The target was a multicopper oxidase domain-containing protein from Alphaproteobacteria, and the sequence used may represent just one domain of it. The binding site ran along an exposed β-strand and took in neighboring hydrophobic side chains and a loop near the N-terminus.

Target sequence: MTDKPLFRTERNRHVVIAFENQTGWPHAMHLHGHHAKIVSRNGQSTPRDAWRDTIVLNRGERVEAAFVADNPGRWMIHCHMLGHQVAGMTSWFEVVA

The binder was a 126-residue nanobody, which started as: QVQLQESGGGLVQAGGSLTLSCAVSGLTVSTYDMGWFRQAPGKEREFVAAISSIDGTTYYTDSVKGRFTISRDNAKNTVFLQMNSLKPEDTAVYYCAAGQIGVLGGIVIRVGPLYWGQGTQVTVSS

Computed backbone of the complex, before any changes:
């Protein structure tokens, strides 16, 4: 969607992404090329959560997710809900080799 | 050593205005995403506004759109938050932050750790 990435990281870095859904709607955020583990939801630790490529954010939720940036390249990050993709909820991130 | 120092908080009547400043040393404000967050008593810290390091694009949480303006002065290495038409619900400690901060369709995304200031209290009375 933009000419610049949402973020950039070095290969093999452990990256924590904090999401805060400030909308009145749930969103399903999808990270391409990587799987992330939710490590907290609304301030509560989630140490037994599974690795996933999609992170659901209910309205007003705060979620922290961690992934290992082990796949160099430019990867999409977007909302899985079709109306949100058309409305421009798409960006990208870069993992530098 | 990175330091972010907020100033400009205080007590103001509803409908009033304040300008917050964030003086930065140890990093260059033009090379980091800069943001303002706030924390009201008993609540979690929440996003208010951000300005992109790359193109200067600004983002705002819905409750402050049209009332608050984030800006930066690269020569002074300082970030500002102009707050107009203040409401009692704007009462909070306001924090300046630096790092990787983006907004995608109302989803605030922070990547990695941020540098934080100590905060400045804003109190809006009715």
């Amino acid at each position: 969607m933009t000419d610049k990435p949402l973020f950039r990281t070095e290969r093999n870095r452990h990256v924590v992404i904090a999401f805060e859904n400030q909308t009145g709607w749930p969103h399903a955020m999808h990270l391409h090329g990587h799987h992330a583990k939710i490590v907290s939801r609304n301030g509560q630790s989630t140490p037994r959560d599974a690795w996933r490529d999609t992170i659901v954010l209910n309205r007003g939720e705060r979620v922290e997710a961690a992934f290992v940036a082990d796949n160099p390249g430019r990867w999409m990050i977007h909302c899985h809900m079709l109306g949100h993709q058309v409305a421009g909820m798409t960006s990208w991130f870069e993992v530098v080799a | 050593q990175v330091q972010l120092q907020e100033s400009g908080g205080g007590l103001v009547q509803a409908g009033g205005s304040l300008t917050l400043s964030c003086a930065v040393s140890g990093l260059t404000v033009s090379t980091y995403d800069m943001g303002w967050f706030r924390q009201a008593p008993g609540k979690e810290r929440e996003f208010v506004a951000a300005i992109s390091s790359i193109d200067g694009t600004t983002y705002y949480t819905d409750s402050v759109k049209g009332r608050f303006t984030i800006s930066r002065d690269n020569a002074k290495n300082t970030v500002f938050l102009q707050m107009n038409s203040l409401k009692p619900e704007d009462t909070a400690v306001y924090y300046c932050a630096a790092g990787q901060i983006g907004v995608l369709g109302g989803i605030v995304i922070r990547v990695g750790p941020l540098y934080w200031g100590q905060g400045t209290q804003v109190t809006v009375s009715s």

All structures and effects on binding described here came from computation, with nothing measured at the bench. Residues are numbered sequentially along each chain, without an antibody numbering scheme.

In the starting model, the binder's CDR3 lay alongside the target like an extra strand, with Gly106, Val108, Arg110 and Gly112 making backbone hydrogen bonds to target Gln22, Glu20, Ala18 and Val16, respectively. Binder Leu104, Ile107, Ile109 and Val111 supplied hydrophobic contacts. In CDR2, Ser52 and Ile54 met target Lys4, while framework Glu44 formed a salt bridge with target Arg62. Every mutant was built on the best design so far and compared with it.

The modeled complex suggested that Val108→Pro did not change binding. Proline kept the backbone hydrogen bond to target Glu20, and its side chain rested on Glu20 instead of Gln22. Binder Leu104 gained hydrophobic contacts, but Gly106 lost its bond to target Gln22, so gains and losses may have canceled. The starting design stayed.

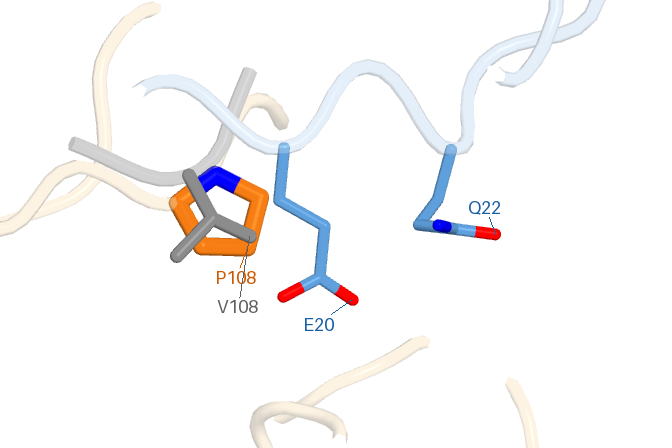
Val108→Pro beside target Glu20 and Gln22, with the old side chain in gray, the new one in orange and target residues in blue. Each close-up shows one of several predicted models, with close polar atoms joined by dashes; only those that persist from model to model count as bonds in the text.

Gly105→Met + Arg110→Lys seemed to leave predicted complex formation unaffected, and neither change was kept. Methionine reached target Gly88 and Met89, while binder Ile107 slipped off target Phe19. Lysine held target Ala18 just as arginine had, which made sense for an interaction built on the backbone.

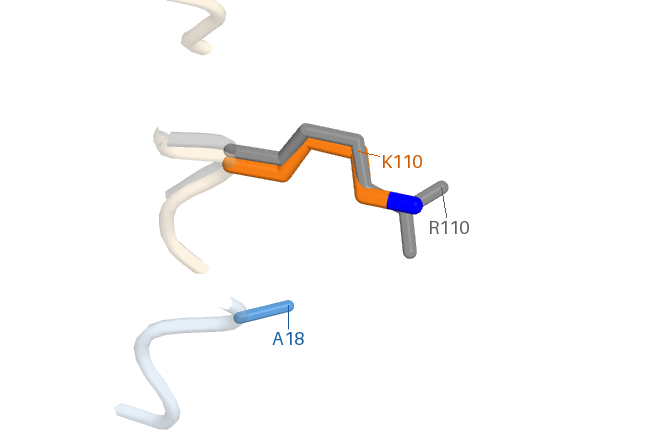
Arg110→Lys next to target Ala18.

Leu104→Tyr was predicted to hurt binding and was dropped. Tyrosine retained leucine's contacts with target Met89, Thr90 and Ser91, hydrogen-bonded to their backbone and reached Cys79. However, binder Ile107 lost touch with target Met89. The larger, more polar ring may have suited this patch poorly despite the added bonds.

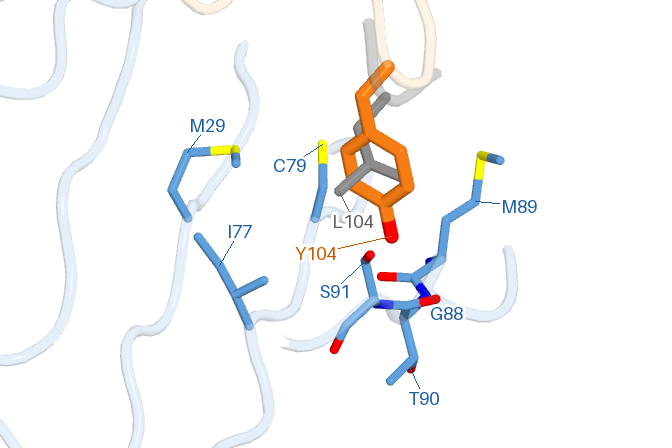
Leu104→Tyr among target Cys79, Met89, Thr90 and Ser91.

The model suggested that Ile54→Ser + Val108→Pro tightened binding, and this mutant became the best design so far. Serine still touched target Lys4, and proline lay against both Glu20 and Gln22. Binder Gln100 gained contact with target Phe7, and Leu104 with target Leu6 and Met29, although the Gly106 backbone bond was again lost. Since proline alone had made no clear difference, the benefit probably came from serine or from the pairing. A small polar residue could be a more comfortable neighbor for lysine than isoleucine was.

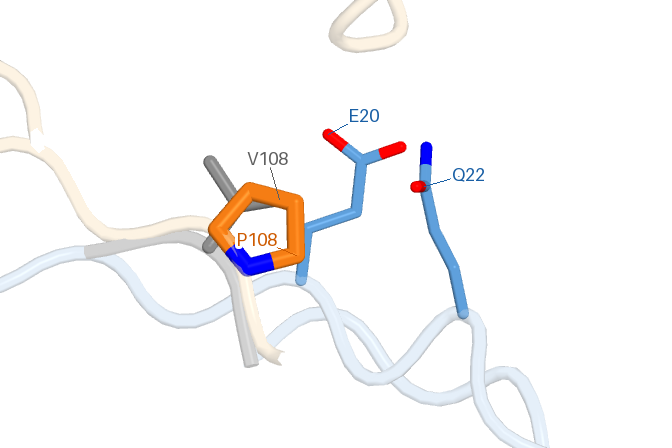
Val108→Pro with target Glu20 and Gln22.

Relative to that design, Ser54→Thr + Ile107→Phe was computed to strongly disfavor complex formation. Threonine only grazed target Lys4. Phenylalanine kept isoleucine's contacts with target Phe19, His27 and Leu57 and added Glu20, Asn21 and Met89. Crowding by the ring was a plausible cause, but neither change was tested alone, and both were discarded.

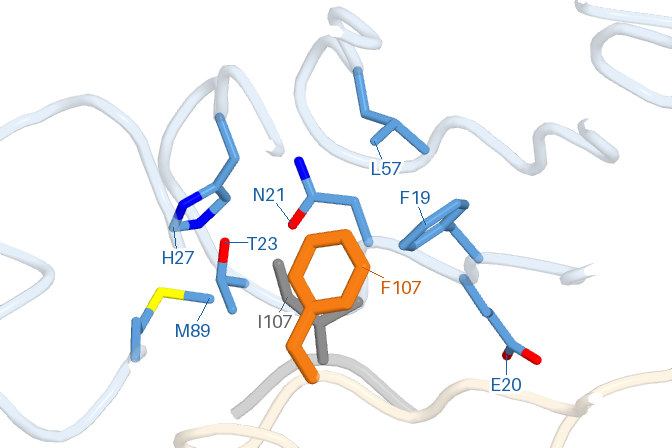
Ile107→Phe among target Phe19, Asn21, His27, Leu57 and Met89.

Leu104→His seemed to hurt predicted binding, so leucine stayed. Histidine touched much the same target patch, including Leu6, Met29 and Met89, but traded Ile77 for Cys79. As with tyrosine, a flat, partly polar ring was probably a poorer match for these greasy side chains than a branched aliphatic one.

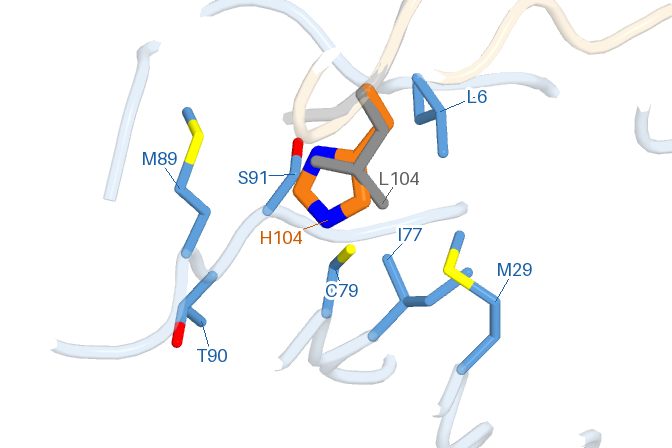
Leu104→His near target Leu6, Met29, Ile77, Cys79 and Met89.

Going by the modeled complex, Ser54→Asp did not alter binding. A negative charge beside target Lys4 might have been expected to help, but aspartate simply rested against it as serine had, with no salt bridge. Serine was retained.

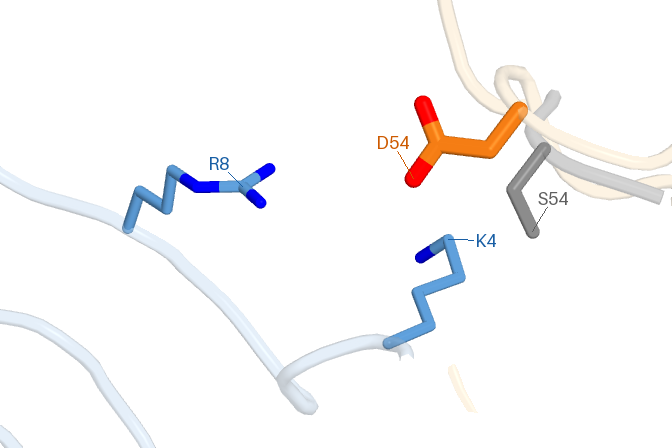
Ser54→Asp with target Lys4 and Arg8.

Ile101→Tyr seemed to disfavor predicted complex formation by a wide margin and was rejected. Isoleucine had made no consistent contact with the target, and the mutant could not be placed reliably, so contacts offered no explanation. Position 101 may have helped shape CDR3 from within the binder.

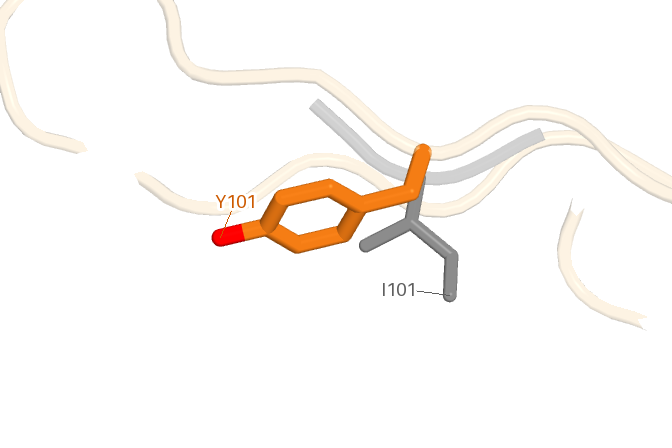
Ile101→Tyr, with no target residue close enough to be drawn.

Ile109→Phe + Val111→Phe was predicted to hurt binding badly and was also set aside. Isoleucine had rested on target Leu6 and Phe19, and valine on Phe7 and Ile17. With both replaced, the model found no dependable binding arrangement. Two large rings may not have fitted where the strands paired, though either one could have been responsible.

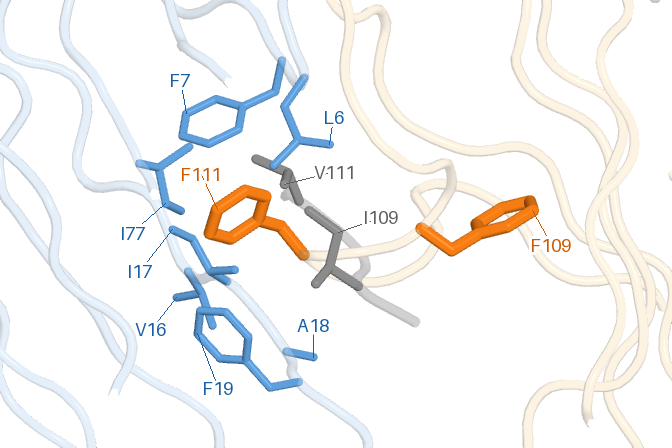
Ile109→Phe + Val111→Phe laid onto the earlier design's pose, near target Leu6, Phe7, Ile17 and Phe19.

The modeled complex suggested that Ile101→Leu + Pro108→Val loosened binding greatly. Leucine, like isoleucine, had no stable target partner. Restoring valine brought back the bond from binder Gly106 to target Gln22, but framework Phe47 lost its backbone hydrogen bonds to target Glu20 and Gln22. That loss, a disturbed loop around position 101, or both could have mattered. Ile101 and Pro108 stayed.

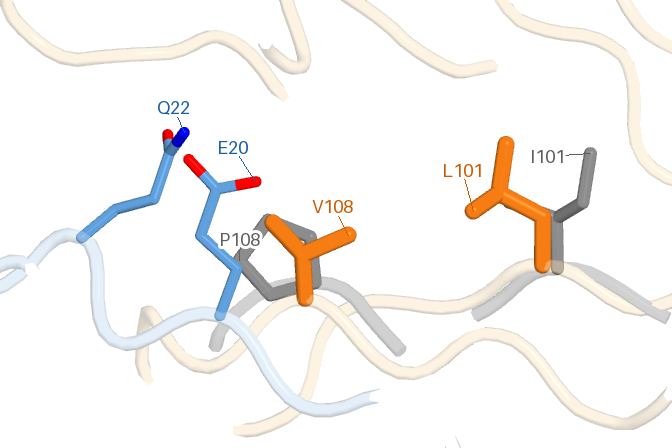
Ile101→Leu + Pro108→Val, with target Glu20 and Gln22.

Ser52→Asp + Ile109→Val appeared to leave modeled complex formation unaffected and was not adopted. Aspartate turned serine's hydrogen bond with target Lys4 into a salt bridge, while the shorter valine kept target Phe19 but lost Leu6. The two effects may have offset each other, or both may have been small.

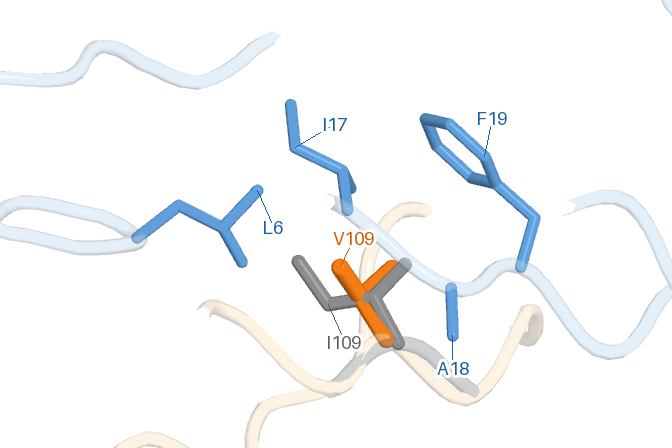
Ile109→Val beside target Leu6, Ile17, Ala18 and Phe19.

Ser52→Arg was predicted to help binding, and it joined Ser54 and Pro108 in the best design so far. Where serine had bonded to target Lys4, arginine hydrogen-bonded to the backbone of Pro5 and Leu6. Its long side chain carries several donors suited to backbone carbonyls, which probably let it grip this loop despite the nearby lysine's like charge.

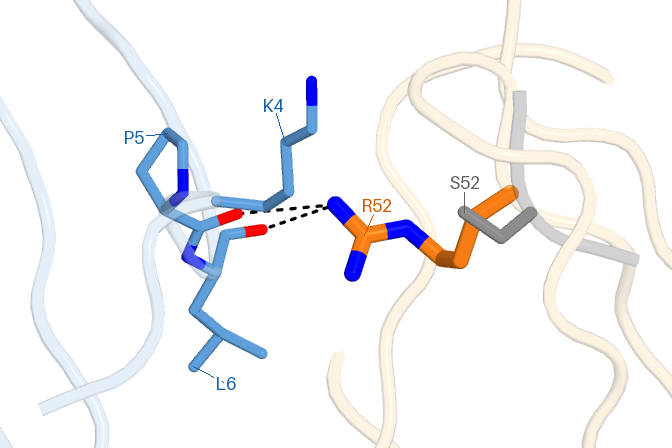
Ser52→Arg alongside target Lys4, Pro5 and Leu6.

Against the updated design, the model suggested that Gly112→Arg did not change binding. Arginine preserved the backbone bond to target Val16, leaned on that residue and formed a salt bridge with Glu64. Binder Arg110 also paired with target Glu20, while Val111 lost target Ile17. Surface salt bridges often barely repay the cost of shedding water, which may have applied here. Glycine remained.

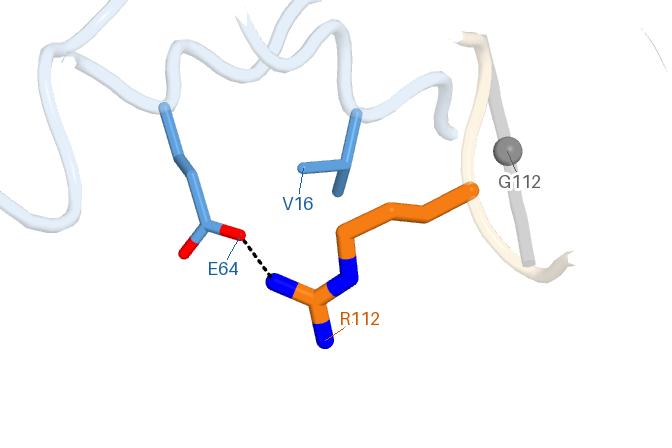
Gly112→Arg with target Val16 and Glu64.

Gln100→Trp was computed to disfavor complex formation sharply and was dropped. Glutamine had touched target Phe7 and hydrogen-bonded to the backbone of Arg8. Tryptophan contacted both residues but lacked that bond. The missing bond or the added bulk likely outweighed a new salt bridge between binder Arg110 and target Glu64.

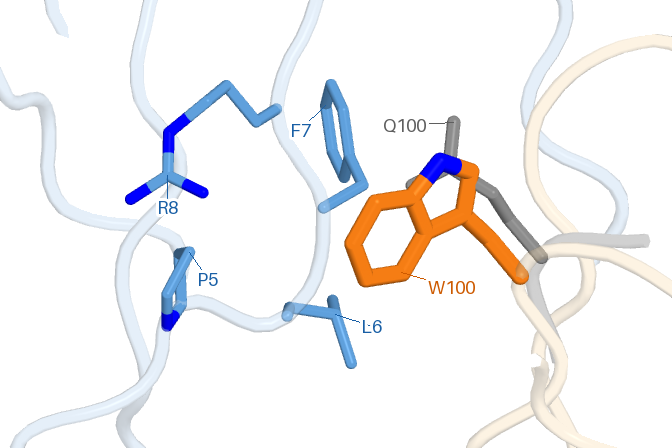
Gln100→Trp beside target Pro5, Leu6, Phe7 and Arg8.

Leu104→Phe + Gly106→Phe seemed to hurt modeled binding, and neither change was kept. Phe104 retained target Met29, Ile77, Met89 and Thr90 and added Leu6, His78 and Ser91, while Phe106 merely brushed target Thr23, as glycine had. The changes were not separated, but the result fitted the earlier rings at 104 and hinted that shape mattered as well as polarity.

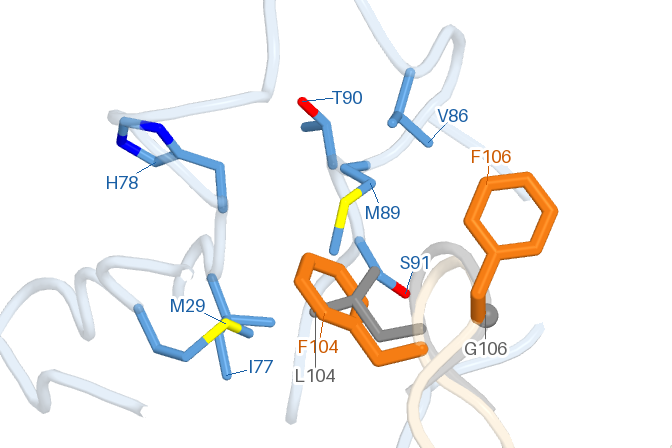
Leu104→Phe + Gly106→Phe near target Met29, Ile77, His78 and Met89.

The modeled complex indicated no change in binding for Gly102→Ser, so glycine stayed. Both residues only skimmed target Leu6. Binder Leu104 lost its contact with target Met29, apparently at little cost.

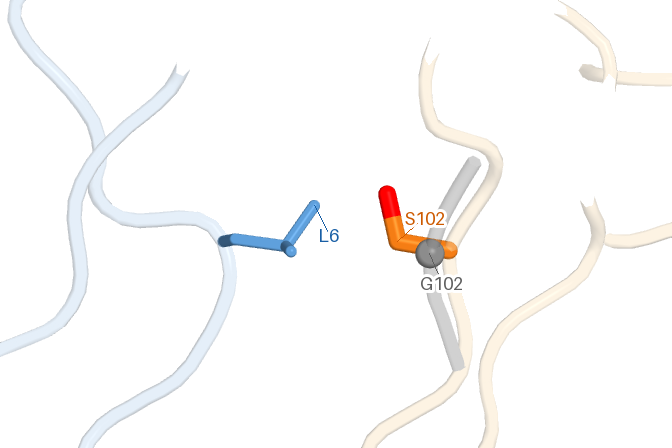
Gly102→Ser next to target Leu6.

Gly102→Tyr seemed to strongly disfavor predicted complex formation and was rejected. Tyrosine settled against target Leu6, but binder Gln100 lost both its Phe7 contact and its Arg8 backbone bond on the target. Binder Leu104 also lost target Met29, though serine had caused that without penalty. Displacement of Gln100 by the bulky ring was therefore the likelier explanation.

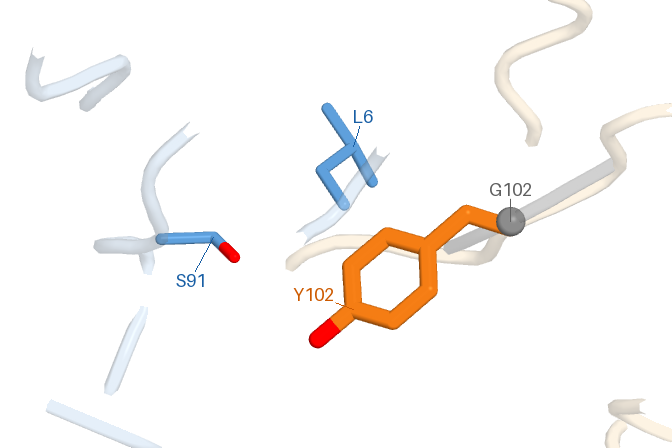
Gly102→Tyr with target Leu6 and Ser91.

Ser54→Lys + Gly106→Ser seemed not to matter for predicted binding and was not carried forward. Lysine gave up the contact with target Lys4, and serine at 106 made only glancing contact with target Thr23 and Met89. This suggested that direct contact from position 54 was dispensable.

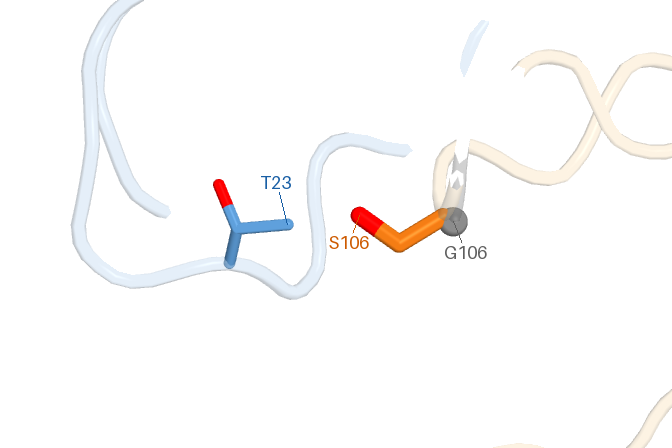
Gly106→Ser near target Thr23.

The model suggested that Gly105→Asp left binding about where it was, and it was not kept. Glycine had hardly met the target, whereas aspartate hydrogen-bonded to His27 and the backbone of His80 and touched Cys79 and Met89. Meanwhile, binder Ile107 lost target Leu57, and Pro108 lost its side-chain contact with target Gln22. Those losses, or the cost of partly burying a charge, may have absorbed the gain.

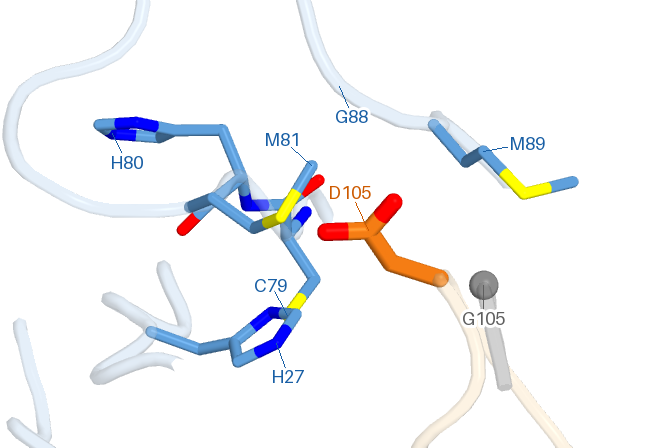
Gly105→Asp among target His27, Cys79, His80 and Met89.

The best design overall carried Ser52→Arg + Ile54→Ser + Val108→Pro. It was predicted to bind better than the starting nanobody, with moderate confidence in the modeled interface.

Final sequence: QVQLQESGGGLVQAGGSLTLSCAVSGLTVSTYDMGWFRQAPGKEREFVAAIRSSDGTTYYTDSVKGRFTISRDNAKNTVFLQMNSLKPEDTAVYYCAAGQIGVLGGIPIRVGPLYWGQGTQVTVSS

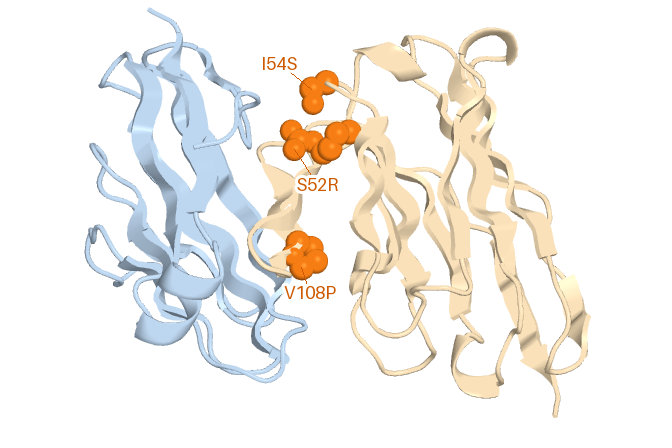
The whole final complex, with the target in pale blue, the binder in pale orange and the side chains of binder Arg52, Ser54 and Pro108 as orange spheres.

Taken together, the predictions favored a binder whose CDR3 backbone paired with target Glu20, Ala18 and Val16 through positions 108, 110 and 112, supported by framework contacts to target Glu20, Gln22 and Arg62. They favored aliphatic side chains for the hydrophobic surface: Leu104 against target Met29, Ile77 and Met89, Ile107 and Ile109 around target Phe19, and Val111 against target Phe7 and Ile17. The target's N-terminal loop was best served by side chains that could hydrogen-bond to its backbone, namely binder Arg52 and Gln100. Ser54 and Pro108 were favored as a pair, and position 54 also tolerated charged residues.

The predictions argued against aromatic rings at binder positions 100, 101, 102 and 104, and less certainly at 107, 109 and 111, where they appeared only in double mutants. Ile101 was best left alone despite having no steady target contact, and position 102 was best kept small. Extra salt bridges and added contacts from position 105 brought no clear predicted gain, so preserving the fit of CDR3 appeared to count for more than enlarging the interface.